Scientist: How does a nanobody grip a surface where acidic side chains, which are costly to strip of water, lie among exposed aromatic rings? This site belongs to a barstar family protein from Bacteroidota.

Target: MNHKTYKIKGNKIHSISDFYQEINRLFMKNENWNLGESLDALDDLLYGGYGDLFGLDKITILWKNSEESKKSLGYETTKIYYESKISQPEKYNVKKIKIDLKELQENKGKTYFEIIIEIFKSHKNIELILQ

Starting nanobody: QVQLVESGGGLVQAGGSLKVSCAASGRTVINFFMAWFRQAPGKEREFVSGIFPSGRTDYADSVKGRFTISRDNTKNTVSLQMDSLKPEDTAVYYCAAAESASFYDSLPSDYDYWGQGTQVTVSS

The predicted pose of the binder on its target:
Amino acid sequence: MNHKTYKIKGNKIHSISDFYQEINRLFMKNENWNLGESLDALDDLLYGGYGDLFGLDKITILWKNSEESKKSLGYETTKIYYESKISQPEKYNVKKIKIDLKELQENKGKTYFEIIIEIFKSHKNIELILQ
Amino acid sequence: QVQLVESGGGLVQAGGSLKVSCAASGRTVINFFMAWFRQAPGKEREFVSGIFPSGRTDYADSVKGRFTISRDNTKNTVSLQMDSLKPEDTAVYYCAAAESASFYDSLPSDYDYWGQGTQVTVSS
């Protein structure tokens, strides 16, 4: 059984883009392309069809300094993320995203950090440990 | 630069089967989300099926269980096997590619490259 442990450097994550740079550093270092900076791309990566996860049966992710990342990918970052998409109706389903933004503002929604955590936890072959 | 060329369209009777293929050139598309869209006369282009770099697939409800998308990265191609065809499936079928996997928003404007389309006609 092939098992590997990865360490996310949470103290280097100050933005959504920083998060994807860390993901690319850990999981795409031997590919001649980079993972796109989207939640869909993250979810797809975790199926293990390419990148460093290819051929692994189980992985452990240690998210170091995760409280720093939680703050950086928290409410304000998430609000800006949705607002950016709402300003681009030619690319995004603005009606859906306005609902997501409203839920966030009413403290019923999830931050970008919390959405990332749910994506990791939805993959049974991944053990996520926040440190 | 990626060029997409569809083939395999044609005329088929209702209940029949047809396979359309999309050949990509210019560069490998191994890292692309590849999709099929279709457009019937007087209608907007609609999503049919997509396949992620991981091999995970998605389908519009109207074609689930009847259509099967596949990709062959060694041939740089994507195929759509269409079974149990109905007259309502008559359309021009387009191959599309997105280098960033922004699939959940499902708008045609998210795709970087498009083919010219291949006609599929299902007679009753």

Colleague: Polar groups need partners when buried, and rings need close packing. Every binding effect we discuss is a prediction, drawn from structures that are themselves computed rather than measured. Numbering is sequential along each chain, with no antibody scheme.

Scientist: The first trial is F52W+S54L, in CDR2. Phe52 rests against target Asp44, which Ser54 hydrogen-bonds through both backbone and side chain. What happens?

Colleague: Computed binding goes down. No reliable pose emerges, so crowding and the missing hydroxyl are only possible causes.

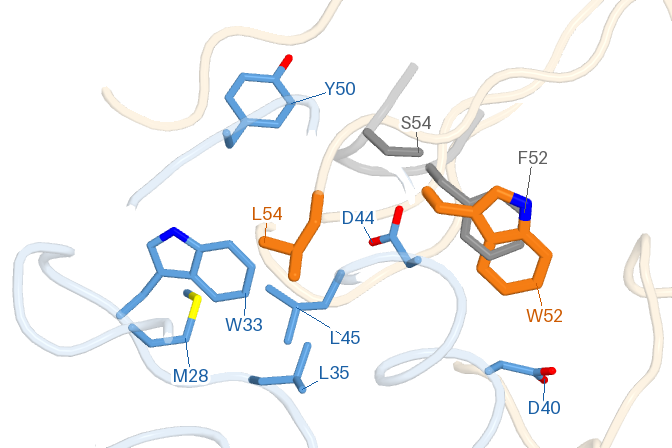
F52W+S54L near target Trp33, Asp44 and Tyr50, with old side chains gray, new ones orange and target residues blue. In every panel, a dashed line is a polar contact in that particular model; some don't hold up in repeat predictions, and the text doesn't count them.

Scientist: And F52I alone, replacing the ring against target Asp44?

Colleague: It comes out far behind in the prediction. Its pose is uncertain too, but a branched side chain may substitute poorly for a flat ring.

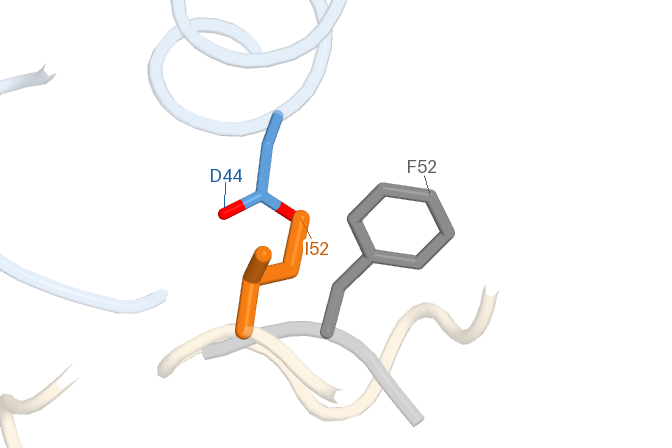
F52I beside target Asp44.

Scientist: In CDR3, Asp110 only grazes target Lys91. What does D110S do?

Colleague: The modelled interface improves, making this the running best. Ser110 remains peripheral, but binder Asp105 and Leu107 gain backbone hydrogen bonds with target Asn93 and Lys91, respectively. The loop probably settles more closely.

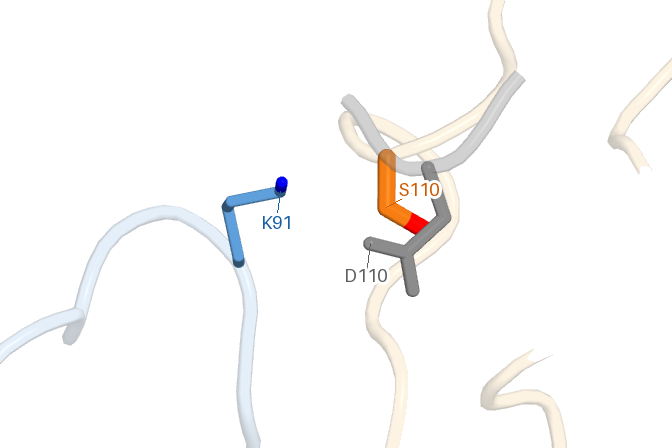
D110S beside target Lys91.

Scientist: Next is N31E+A101L. Asn31 in CDR1 lies against target Trp33, while Ala101 in CDR3 brushes target Ser38.

Colleague: Computed binding goes up sharply, and both edits stay. Glu31 still meets the tryptophan, Leu101 bonds to the serine through its backbone, and binder Arg56 gains a salt bridge to target Asp44, though some other contacts lapse. This trial cannot divide the credit.

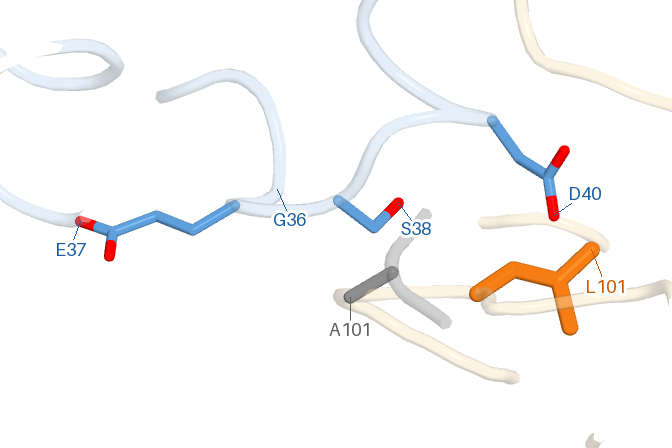
A101L near target Glu37, Ser38 and Asp40.

Scientist: What about R56W+L101Y? Binder Arg56 pairs with target Asp43 and Asp44 and leans on Tyr47; Leu101 has that new backbone bond.

Colleague: The modelled interface deteriorates greatly. Tyr101 keeps the bond, but Trp56 scarcely reaches target Asp44. Losing the salt bridges is a likely cause, although the tyrosine may contribute.

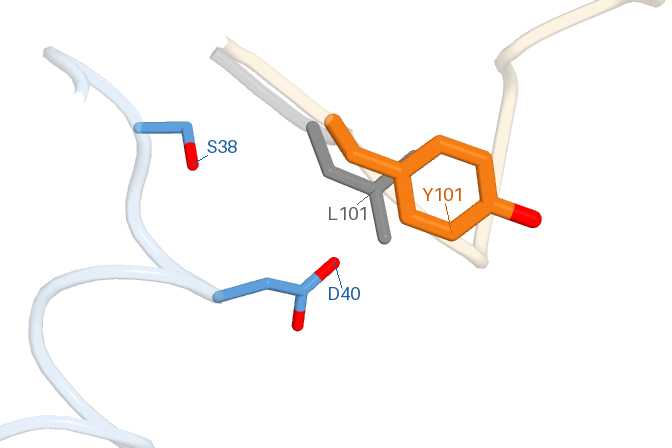
L101Y near target Ser38 and Asp40.

Scientist: In the running best, the backbone of Tyr104 bonds to target Lys96. How does Y104D fare?

Colleague: It is expected to reduce affinity. Asp104 just skims target Asn93, binder Asp105 loses its salt bridge to target Lys85, and the backbone bonds gained with D110S disappear. That apparently outweighs added packing by binder Leu101.

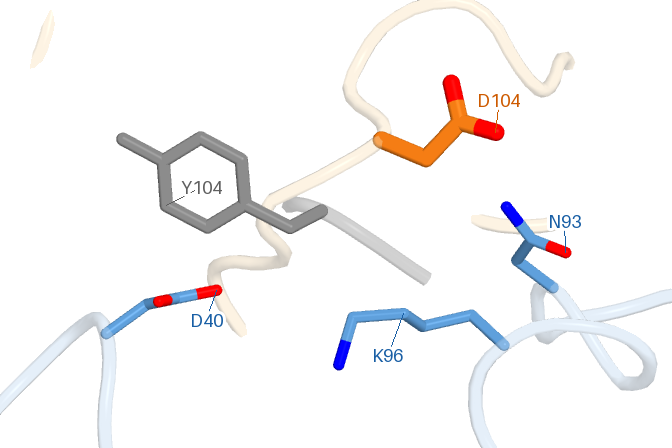
Y104D with target Asp40, Asn93 and Lys96.

Scientist: Binder Ser109 hydrogen-bonds to the backbone of target Glu90. What follows from S109G?

Colleague: It comes out ahead in the prediction and is carried forward. Gly109 makes only glancing contact, but binder Leu107 now packs against target Glu90. Glycine's flexibility may allow that adjustment.

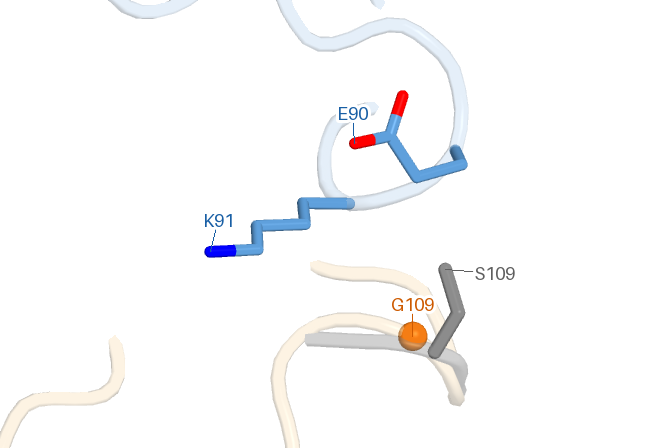
S109G beside target Glu90 and Lys91.

Scientist: Then E31G, at the binder residue lying against target Trp33?

Colleague: Computed binding goes down. Glycine hardly reaches the ring, suggesting that glutamate's side chain supplies useful packing.

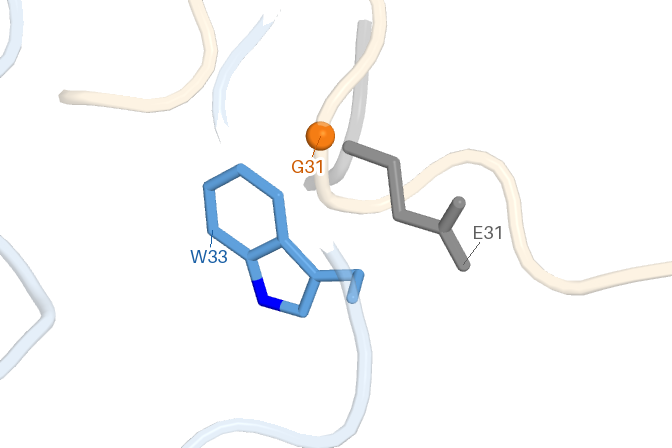
E31G beside target Trp33.

Scientist: Now S100G+Y104D. Binder Ser100 lightly touches target Glu37 and Ser38, and binder Tyr104 now only grazes target Asp40 and Lys96.

Colleague: Computed binding is essentially unchanged, so the running best stands. Gly100 and Asp104 form backbone bonds to target Ser38 and Lys91, respectively. Binder Phe103, Asp105 and Leu107 lose contacts, perhaps cancelling those gains.

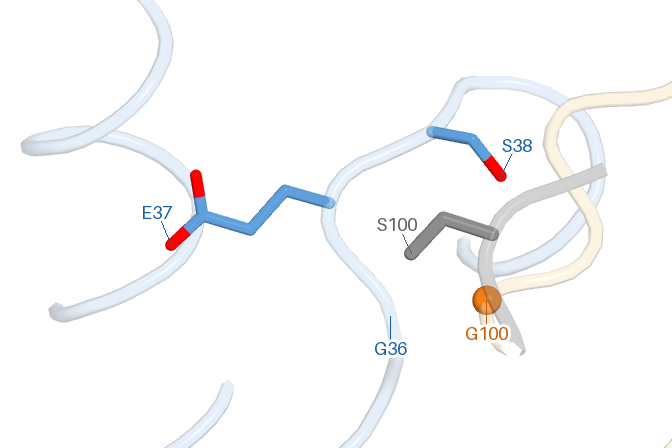
S100G near target Gly36, Glu37 and Ser38.

Scientist: What of E31G+F52Y, changing the residues that rest on target Trp33 and Asp44?

Colleague: The pair comes out behind in the prediction. Tyr52 keeps its packing while Gly31 largely loses it. Since E31G alone already sets the design back, the tyrosine's part is unclear.

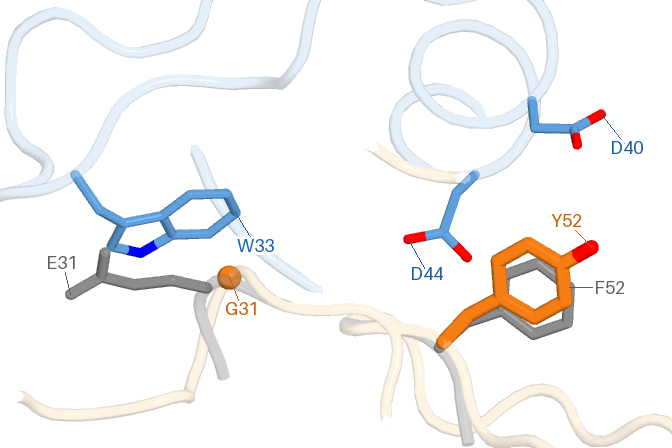
E31G+F52Y with target Trp33, Asp40 and Asp44.

Scientist: Take F33Y+F52Y+S100G. The binder's Phe33 has no steady target contact, its Phe52 meets target Asp44, and its Ser100 brushes target Glu37 and Ser38.

Colleague: The modelled interface deteriorates. Contacts at the edited positions change little, but binder Leu101 and Phe103 lose backbone bonds to target Ser38 and Asp40. CDR3 may shift, though no single edit can be blamed.

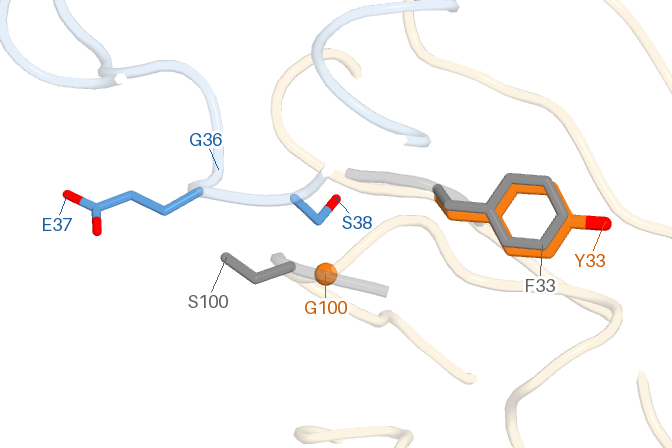
F33Y+S100G with target Gly36, Glu37 and Ser38.

Scientist: And F103G+Y104D+D105T? Binder Phe103 bonds through its backbone to target Asp40, and Tyr104 makes only light contact. Binder Asp105 holds target Lys85 by a salt bridge and Asn93 by a backbone bond.

Colleague: Together they are expected to enhance affinity, and all join the running best. Gly103 makes little contact and Thr105 nothing steady, but Asp104 pairs backbones with target Lys91 and lies against Tyr92. Binder Ser100 gains a backbone bond to target Ser38, while binder Leu107 loses its own to target Lys91. Given the earlier trials, the value of Asp104 seems to depend on its neighbours.

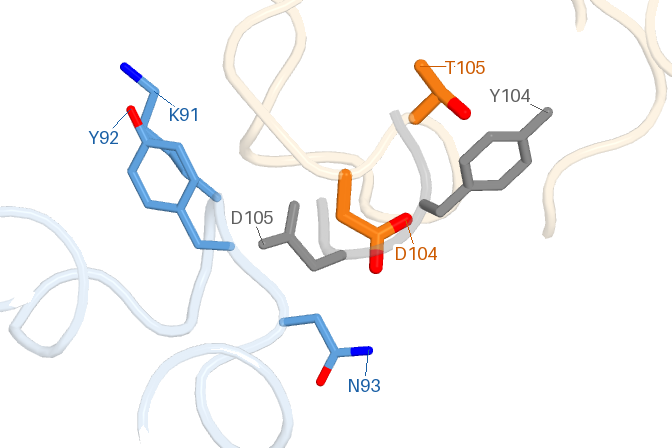
Y104D+D105T near target Lys91, Tyr92 and Asn93, with the old binder laid onto the new pose.

Scientist: L101A+G109S restores two starting residues. Binder Leu101 currently bonds to target Ser38 and covers Asp40 and Ala41; binder Gly109 pairs backbones with target Glu90. What results?

Colleague: Computed binding goes down steeply. Ala101 barely reaches the target, and Ser109 bonds to target Glu90 through its side chain instead. Lost leucine packing and a less flexible loop could both matter.

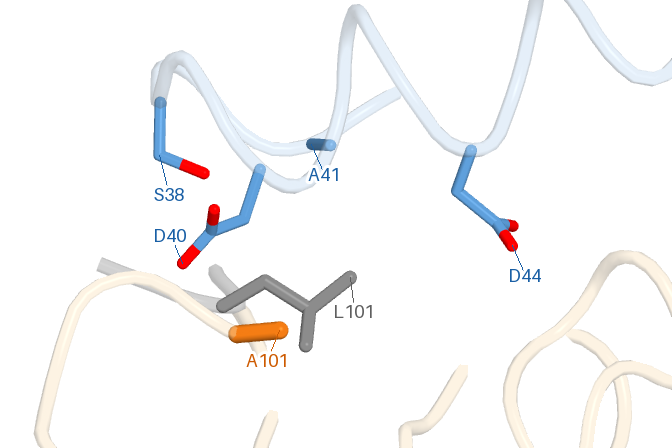
L101A near target Ser38, Asp40, Ala41 and Asp44.

Scientist: How about F52Y+S54K+S102N? Binder Phe52 and Ser54 engage target Asp44, while binder Ser102 skims target Ser38, Lys85 and Tyr92.

Colleague: That design comes out far behind in the prediction. With no dependable pose, contacts cannot explain why.

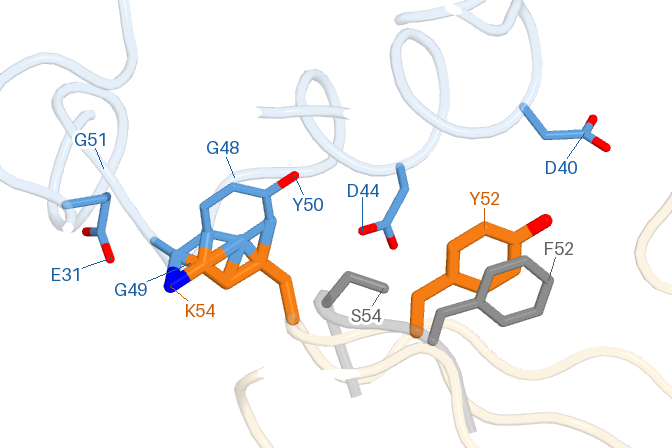
F52Y+S54K near target Asp40, Asp44 and Tyr50.

Scientist: And S54R alone, replacing the serine hydrogen-bonded to target Asp44?

Colleague: It is expected to reduce affinity greatly. Arg54 keeps the backbone bond, forms a salt bridge with that aspartate and lies against target Tyr47. However, binder Arg56 loses its hold on both residues, so the new arginine seems to displace its neighbour while giving up the hydroxyl bond.

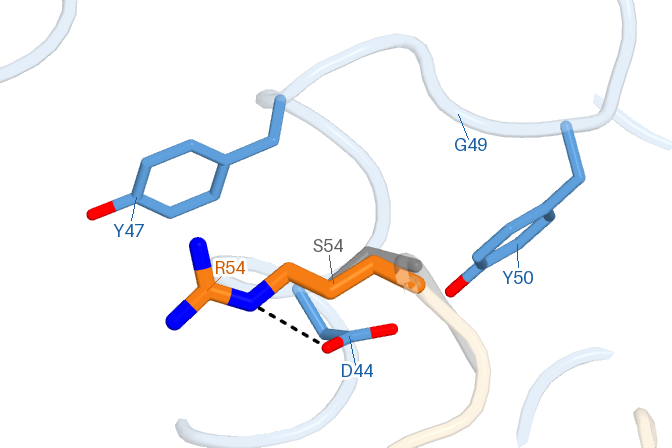
S54R near target Asp44, Tyr47 and Tyr50.

Scientist: Which design is best overall?

Colleague: The one carrying N31E+A101L+F103G+Y104D+D105T+S109G+D110S. It comes out far ahead of the start in the prediction, with a confidently modelled interface.

Its sequence: QVQLVESGGGLVQAGGSLKVSCAASGRTVIEFFMAWFRQAPGKEREFVSGIFPSGRTDYADSVKGRFTISRDNTKNTVSLQMDSLKPEDTAVYYCAAAESLSGDTSLPGSYDYWGQGTQVTVSS

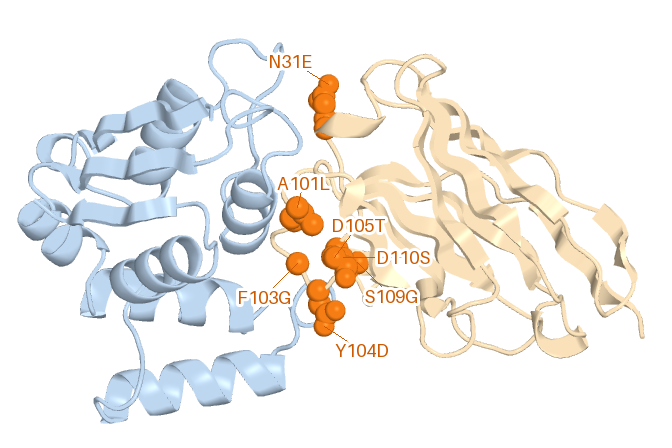
The final complex, with the target pale blue, the binder pale orange and side chains that differ from the start as orange spheres.

Scientist: So what does this target want from a binder?

Colleague: The predictions favor a CDR2 arranged around target Asp44: a phenyl ring at 52, a small hydroxyl at 54 and arginine at 56, with Pro53 against target Tyr50. In CDR1, Ile30 and Glu31 supply side chains long enough to reach target Trp33.

In CDR3, they favor backbone bonds from 100 and 101 to target Ser38, with leucine at 101 covering target Asp40 and Ala41. Binder Asp104, Leu107 and a flexible Gly109 hold the target loop from Glu90 to Tyr92 through backbone bonds and packing, although Asp104 is part of an improvement only alongside Gly103 and Thr105.

They disfavor isoleucine at 52, glycine at 31 and, on evidence from combined edits, tryptophan at 56 or alanine at 101. Every design with a larger residue at 54 also falls behind, even when it brings positive charge to this acidic patch.